The target is a cupin domain from Actinomycetota.

Target sequence: MTEILDLSRTYLHLNESGAEQLPVDDQFWERVISGALPLPGWLVAVFEFPEADDGEQGDSEMHPLGDEVHLCLSGAMSAVLEYDTGTKVIDFAAGEACQVPRGTWHRLVARQPSRIVSFTFGTGTEHRAAG

Starting nanobody (VHH), numbered sequentially: QVQLVESGGGLAQAGGSLRLSCAASGRTSEIAIYAWFRQPPGKEREFVAAGSADSDYRYYADSVKGRFTISRDNAKNTVYLQMNSLKPEDTAVYYCAALRVPRRSFHSFTIYWGQGTQVTVSS

Predicted starting complex, target first:
């Protein structure tokens, strides 16, 4: 059945043969923690930054088993990549995408109000304080 | 980033009751779901109960429905498992778990686990 989706309230889970619509509510998270909903593929969703956000109040994250792609729909974004030797800042704007390779610690910065689509292969994700 | 410490385990008689506690500390404001699991002797860890951090949503494994209740005290950042009508089959190490979705990481999550507390139910 063909429907219009609001990907800010529903994740799209991509597997080998299709896409599953996953409304994001308490049942979704319960099914994730209980193991009733395995997520072996990619999750796709829209993330909104209603104002500039330097990312310092959140976590840096790392996806050990797959890549992540952020497509900027509007505004101006940066990815801050964290290496043992220092950081690298990659700016991207509307129509551009940033690909974060597996194993790379990173955080997102919105330099102004922005919207992105994120494609995340998130199995095994780790978090740490930004910086 | 989140630490979970269980307490309240011990020995109970069949038909009795116990109340487990799980104190949470650290970056707890981003937790979406708290849960209890158990690992019976010689078996794999299994799901027991889950509750939303922000709403009245609760979900129970069939084997404990009507006997166990998960609840939370927001002021103390503590999650409880009230276990009534205990059976010898409830004997297990009980683990508290929390699923955290960090700010600006809306797809990504991490599950944190406590160290476990032993519950033994005798006939």
């Amino acid at each position: 059945m063909t429907e219009i989706l609001d990907l800010s309230r529903t994740y799209l889970h991509l597997n080998e043969s299709g896409a599953e619509q996953l409304p994001v509510d308490d049942q979704f998270w319960e099914r994730v923690i209980s193991g009733a909903l395995p997520l072996p593929g990619w999750l796709v969703a829209v993330f909104e930054f209603p104002e500039a956000d330097d990312g310092e109040q959140g976590d840096s994250e790392m996806h050990p088993l797959g890549d992540e792609v952020h497509l900027c729909l509007s505004g101006a974004m940066s990815a801050v990549l964290e290496y043992d030797t220092g950081t690298k800042v990659i700016d991207f704007a509307a129509g551009e995408a940033c690909q974060v390779p597996r194993g790379t610690w990173h955080r997102l910065v919105a330099r102004q109000p922005s919207r992105i689509v994120s494609f995340t292969f998130g199995t095994g994700t780790e978090h740490r304080a930004a910086g | 980033q989140v630490q979970l410490v269980e307490s309240g385990g011990g020995l109970a008689q069949a038909g009795g009751s116990l109340r487990l506690s799980c104190a949470a500390s650290g970056r707890t404001s981003e937790i979406a779901i708290y849960a209890w699991f158990r690992q019976p002797p010689g078996k794999e860890r299994e799901f027991v109960a889950a509750g939303s951090a922000d709403s009245d949503y609760r979900y129970y494994a069939d084997s404990v429905k009507g006997r166990f209740t998960i609840s939370r005290d927001n002021a103390k950042n503590t999650v409880y498992l009230q276990m009534n009508s205990l059976k010898p089959e409830d004997t297990a190490v009980y683990y508290c778990a929390a699923l955290r979705v960090p700010r600006r990481s809306f797809h990504s999550f991490t599950i944190y686990w406590g160290q476990g507390t032993q519950v033994t139910v005798s006939s």

All structures here are computed, so every effect on binding is a prediction rather than a measurement.

Predicted affinity annotation (p.Arg27Ile): a decline from the starting nanobody, which remains the working design. Arg27, in CDR1, forms a salt bridge with target Asp59, whereas uncharged isoleucine finds no steady partner. Several CDR3 contacts also disappear, suggesting that the bridge helps position the binder beside this acidic loop.

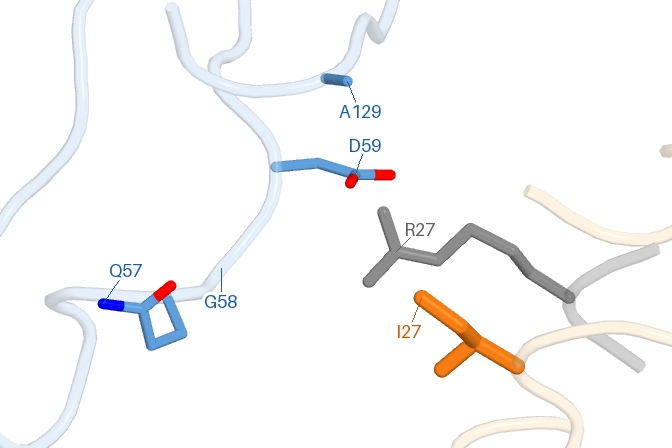
The p.Arg27Ile site near target Gln57 and Asp59, with the old side chain gray, the new one orange and target residues blue. Each close-up shows one of several predicted models, with close polar atoms joined by dashes; the text goes by what most predictions agree on, which may be fewer bonds.

Predicted binding, given p.Pro102Lys/p.Thr110Ala, drops sharply. In CDR3, Pro102 rests against target Asp59 and His127, and Thr110 hydrogen-bonds to that histidine. The changes remove a rigid ring and a hydroxyl, but the candidate cannot be placed reliably on the target, so neither can be singled out.

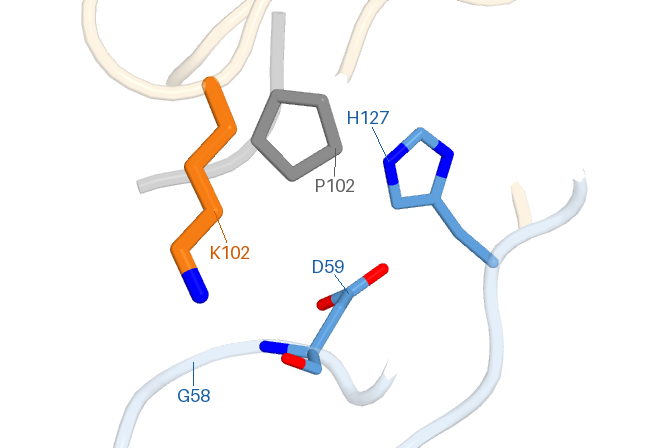
The p.Pro102Lys change, overlaid on the earlier pose, near target Asp59 and His127.

Due to p.Tyr57Ala/p.Tyr59Val, the modelled interaction is undermined. Tyr57, in CDR2, lies across target Asp26, Gln27 and Glu30 and hydrogen-bonds to the last, while alanine only grazes Glu30. Val59 keeps its predecessor's packing against Glu30. Losing both surface and a hydrogen bond at 57 may matter, though the changes are not separated.

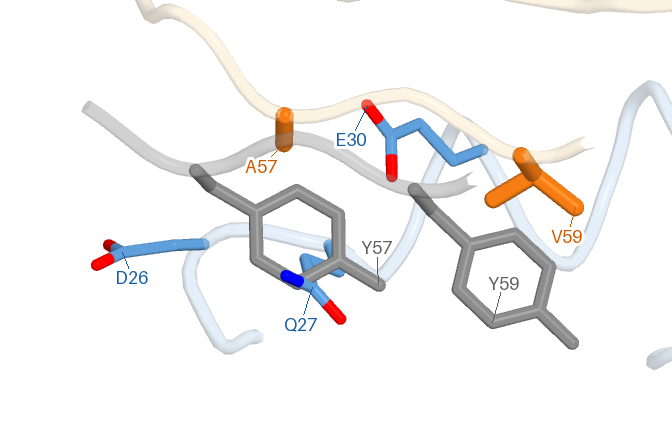
The p.Tyr57Ala/p.Tyr59Val changes beside target Asp26, Gln27 and Glu30.

Predicted affinity annotation (p.Ile33Val/p.Ser108Gly/p.Phe109Tyr): a decline from the working design. Val33 in CDR1 and Tyr109 in CDR3 keep the same partners on the target's Trp29 helix, and CDR3 position 108 makes only glancing contact before and after. Elsewhere, binder Ser52 and Ser55 lose their hydrogen bonds to target Asp26. The local contacts do little to explain the result.

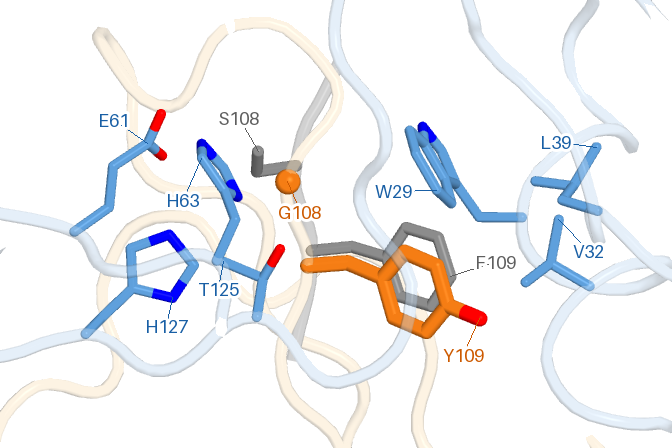
The p.Phe109Tyr and p.Ser108Gly changes among target Trp29, Val32, Glu61 and His127.

Computed binding, given p.Ser55Asn/p.Ala97Phe, drops steeply. Ser55, in CDR2, hydrogen-bonds to target Asp26, and Ala97, at the base of CDR3, just reaches target Ile33. A phenyl ring could crowd that spot, but without a dependable pose this is conjecture.

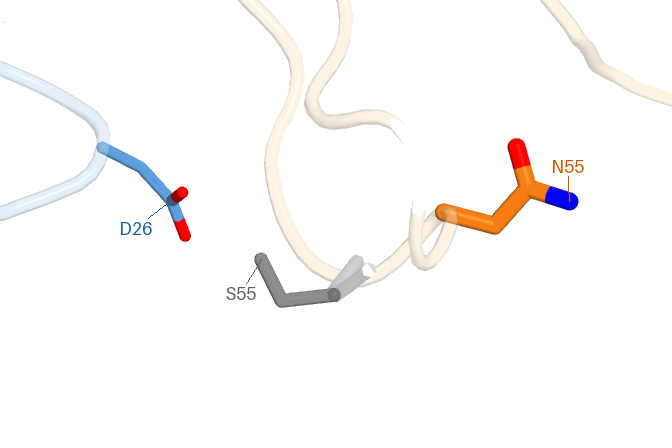
The p.Ser55Asn change, overlaid on the earlier pose, beside target Asp26.

Due to p.Thr110Glu, the predicted interaction is reinforced, and this candidate becomes the working design. Glutamate trades threonine's hydrogen bond to target His127 for packing against it, and brings a negative charge near target Asp59, which hardly explains a gain. The benefit may be indirect: binder Arg103 gains a salt bridge to target Asp53, the backbone of binder Phe106 bonds to target Glu61, and framework Phe37 meets target Ser34.

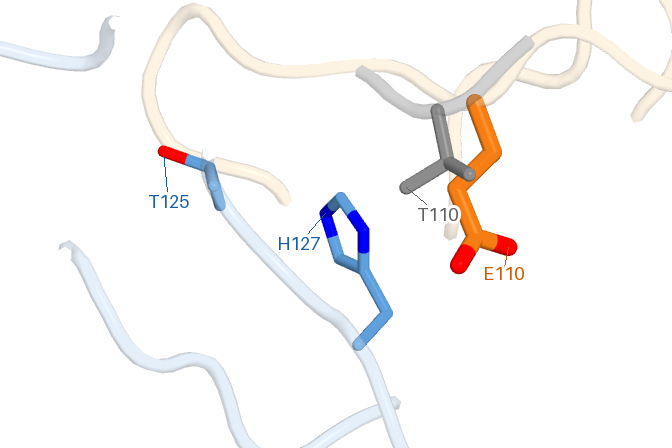
The p.Thr110Glu change beside target Thr125 and His127.

Predicted affinity annotation (p.Phe106Pro): a large decline from the working design. Phe106, in CDR3, fills a largely hydrophobic pocket lined by target Phe47, Phe49, His70, Leu108, Ile116 and Ser118. Proline retains only the Phe47 contact, and the backbone bond to target Glu61 goes. With the rest of the binder unchanged, the smaller ring seems to leave the pocket underfilled.

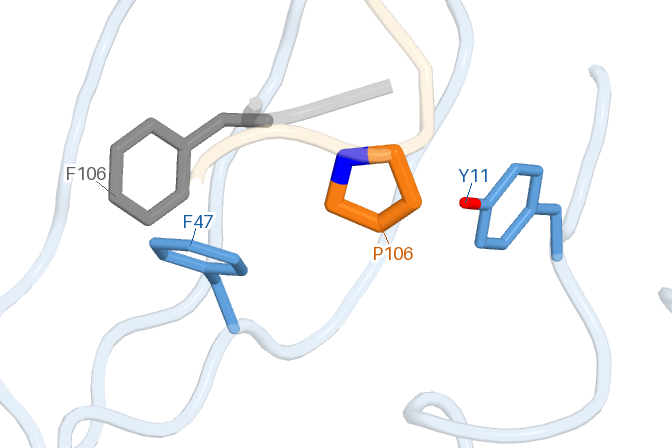
The p.Phe106Pro change near target Tyr11 and Phe47, with the old binder overlaid on the new pose.

Predicted binding, given p.Tyr57Ser/p.Phe106Pro, drops, though less than with proline alone. The binder shifts, and Pro106 now lies against target Tyr11, Leu43, Ala45 and Phe47. Ser57 gives up tyrosine's packing but hydrogen-bonds to target Gln27 and Glu30, and the backbone of binder Arg58 also reaches Gln27. The small polar residue may allow a placement that suits proline better, although binder Ala32, Ala35 and Phe37 lose contacts with the target helix.

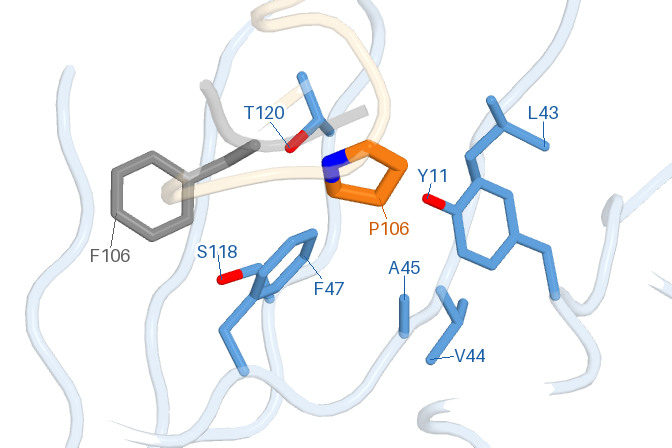
The p.Phe106Pro change among target Tyr11, Leu43, Ala45 and Phe47.

Due to p.Ile33Trp/p.Pro102His/p.Glu110His, the modelled interaction is badly undermined. Binder Trp33 keeps isoleucine's partners on the helix and extends to target Asp26, while binder Ser52 loses its hold on that aspartate, perhaps through crowding. His102 only brushes target Asp59 and no longer packs against target His127, to which His110 hydrogen-bonds. These new contacts apparently fall short of offsetting the losses.

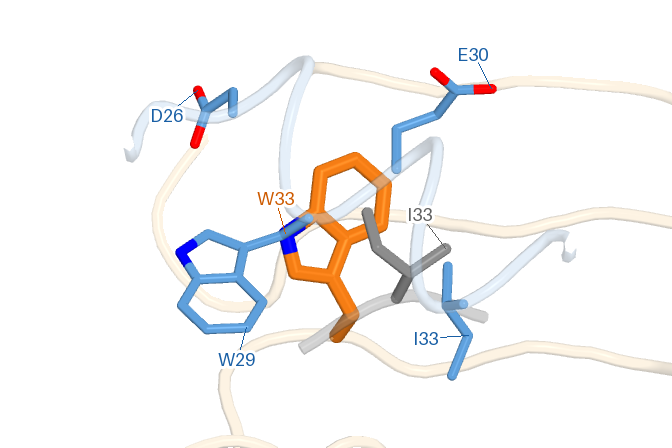
The p.Ile33Trp change against target Asp26, Trp29, Glu30 and Ile33.

Predicted affinity annotation (p.Arg100Lys/p.Pro102Ile/p.Arg104Tyr): a steep decline from the working design. In CDR3, Arg100 pairs with target Asp59, Pro102 packs beside it, and Arg104 pairs with target Asp53 while touching Phe49 and the Glu48 backbone. The changes remove a positive charge facing an acidic surface and free the loop backbone, but no trustworthy pose shows which matters.

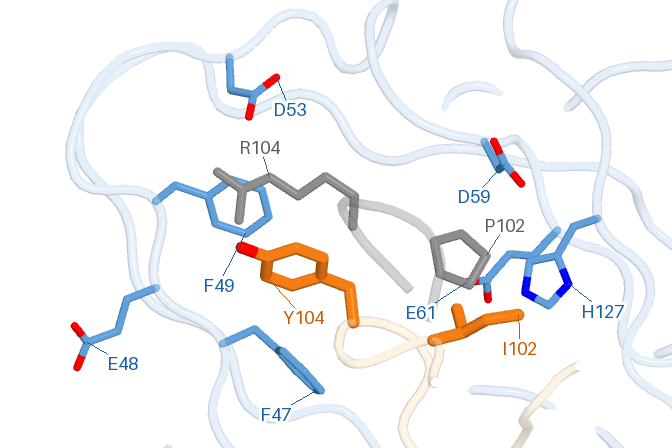
The p.Arg104Tyr and p.Pro102Ile changes, overlaid on the earlier pose, near target Phe49, Asp53 and Asp59.

Computed binding, given p.Pro102Ala/p.Arg104Asn/p.Ser105Gln, drops sharply. Ala102 and Asn104 hold no lasting target contact, and Gln105 exchanges serine's hydrogen bond to target Glu61 for a faint touch on target Phe47. Neighboring Arg103, Phe106 and His107 lose contacts too, suggesting that this stretch of CDR3 loosens as a unit.

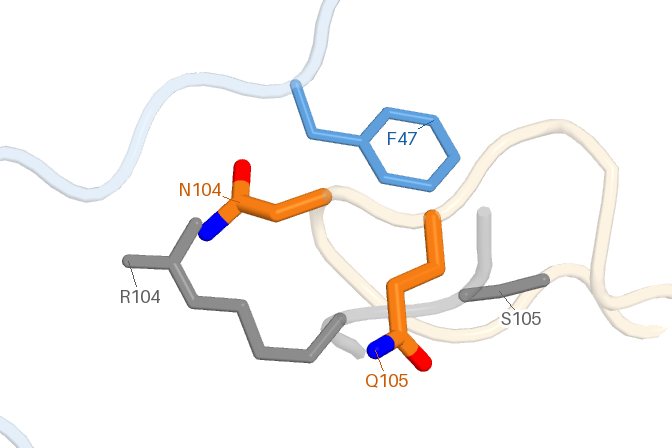
The p.Arg104Asn and p.Ser105Gln changes near target Phe47, with the old binder overlaid on the new pose.

Due to p.Leu99Phe/p.Ser108Gln, the predicted interaction is severely undermined. In CDR3, Leu99 nestles against target Trp29, Val32 and Ile33, while Ser108 now hydrogen-bonds to target Glu61 and His127. Both replacements are bulkier and may not fit, though the model offers no reliable pose to check.

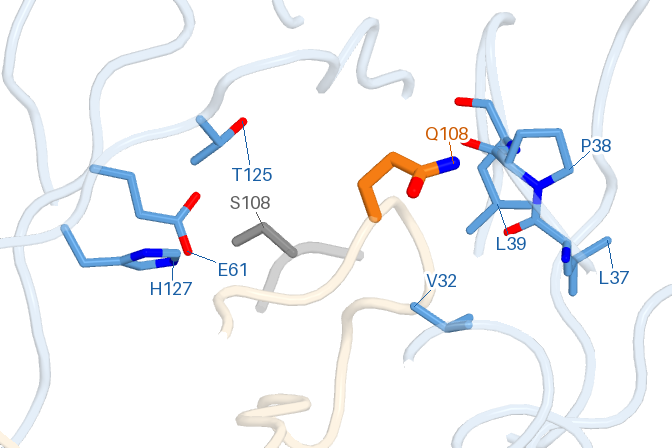
The p.Ser108Gln change, overlaid on the earlier pose, near target Glu61, Thr125 and His127.

Predicted affinity annotation (p.Ser52Arg/p.Tyr59Leu/p.Arg100Leu): a large decline from the working design. In CDR2, Ser52 hydrogen-bonds to target Asp26 and Tyr59 leans on target Glu30. Arginine could complement Asp26 but needs much more room, and leucine at 100 cannot keep the salt bridge to target Asp59. The pose is too uncertain to apportion the loss.

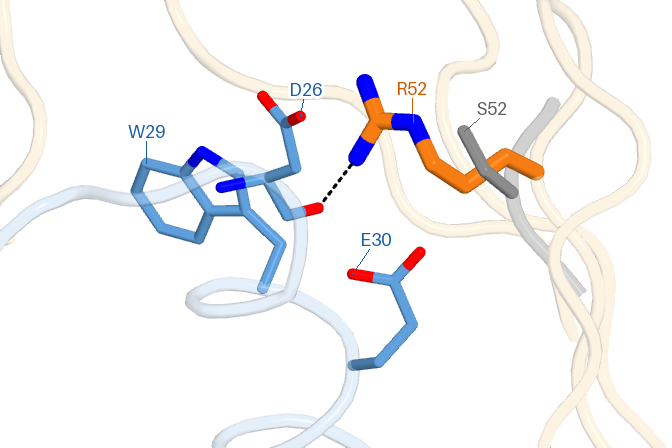
The p.Ser52Arg change near target Asp26, Trp29 and Glu30.

Predicted binding, given p.Tyr57Ser/p.Phe106Pro/p.His107Tyr, rises, and all three changes enter the working design. The binder shifts, with Ser57 bonding to target Glu30 and Pro106 against target Tyr11, Leu43, Ala45 and Phe47. Where His107 of CDR3 bonded to target Thr120 and the Ala45 backbone, tyrosine reaches the backbone of target Leu39, Pro40 and Gly41 and packs against Leu39, Leu43, Thr120 and Gly122. Binder Tyr59 gains helix contacts, while Arg27 loses its salt bridge.

The other two changes together fell short without Tyr107, so it makes the difference in this combination. Its longer, hydroxyl-tipped ring probably anchors the shifted loop.

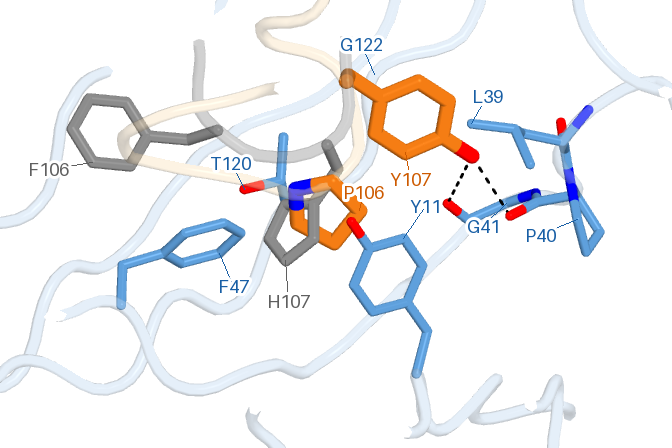
The p.His107Tyr and p.Phe106Pro changes among target Tyr11, Leu39, Pro40, Gly41, Phe47 and Thr120.

Due to p.Pro102Gly/p.Arg104Ser, the modelled interaction is reinforced, and both changes are carried forward. In the shifted pose, Pro102 packs against target Trp29 and Phe47, and glycine keeps just a trace of the latter contact. Ser104 surrenders arginine's salt bridge to target Glu61 but retains packing on Leu108 and a backbone bond to Ser118. Meanwhile, binder Val101 meets target Trp29, and binder Arg103 gains target Phe49 and Asp53. Earlier candidates altering 102 and 104 fared poorly, so these small residues may help their neighbors settle only in this setting.

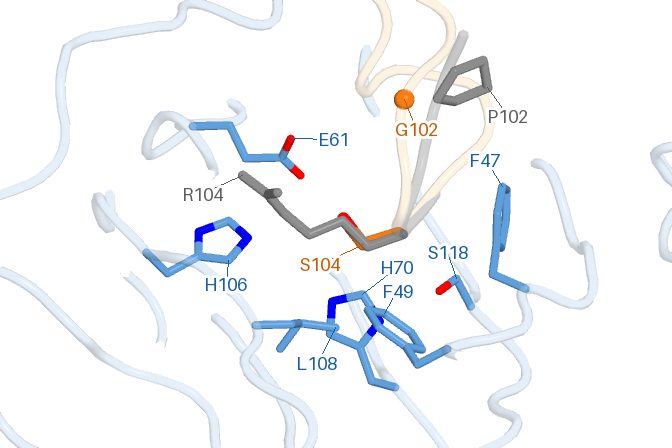
The p.Arg104Ser and p.Pro102Gly changes near target Phe47, Glu61, Leu108 and Ser118.

Predicted affinity annotation (p.Arg58Thr/p.Phe109Tyr): no real departure from the working design, which is retained. CDR2 position 58 bonds to target Gln27 through its backbone, which threonine does equally well. Tyr109 preserves phenylalanine's packing on target Trp29, Val32 and Leu39 and its backbone bond to His127, and the added hydroxyl finds no evident partner.

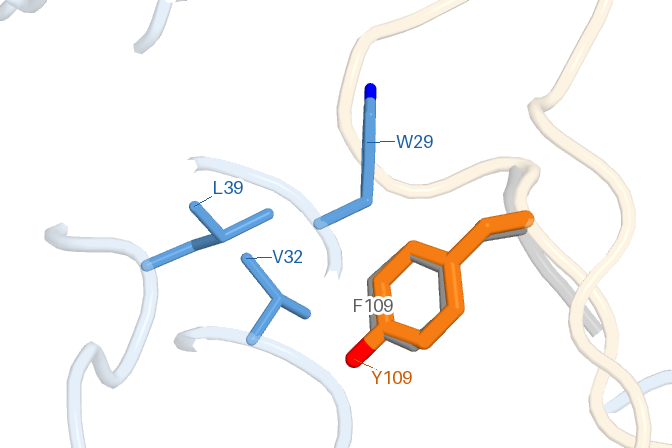
The p.Phe109Tyr change against target Trp29, Val32 and Leu39.

The best design overall carries p.Tyr57Ser/p.Pro102Gly/p.Arg104Ser/p.Phe106Pro/p.His107Tyr/p.Thr110Glu. It has a confidently modelled interface and is predicted to bind far better than the start.

Final sequence: QVQLVESGGGLAQAGGSLRLSCAASGRTSEIAIYAWFRQPPGKEREFVAAGSADSDSRYYADSVKGRFTISRDNAKNTVYLQMNSLKPEDTAVYYCAALRVGRSSPYSFEIYWGQGTQVTVSS

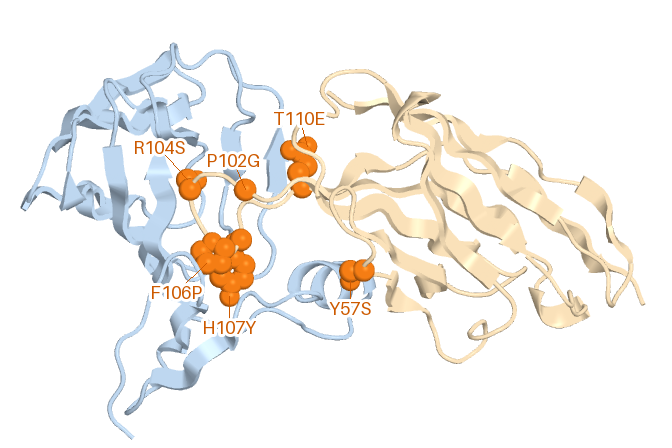
The final complex, with the target pale blue, the binder pale orange and side chains that differ from the start as orange spheres.

The predictions favor a binder that covers the target's Trp29 helix with hydrophobic side chains: Ile33, framework Phe37 and Phe47, Leu99, Val101, Ile111 and an aromatic ring at 109. At the helix's polar edge, they favor a small hydrogen-bonding residue at 57 for target Gln27 and Glu30, with Tyr59 packing alongside.

Against the target's strands, they favor CDR3 residues that work together. Pro106 sits by target Tyr11 and Phe47, Tyr107 bonds to the target backbone from Leu39 to Gly41, and small residues at 102 and 104 accompany Arg103's pairing with target Asp53. Ser108 bonds to target Glu61, and Glu110 packs against target His127.

The predictions discourage proline at 106 without its companion changes, and stripping charge from binder Arg27 in the original pose. Added bulk at binder positions 33, 52, 97, 99 or 108 also looks risky, although each was tried only alongside other changes.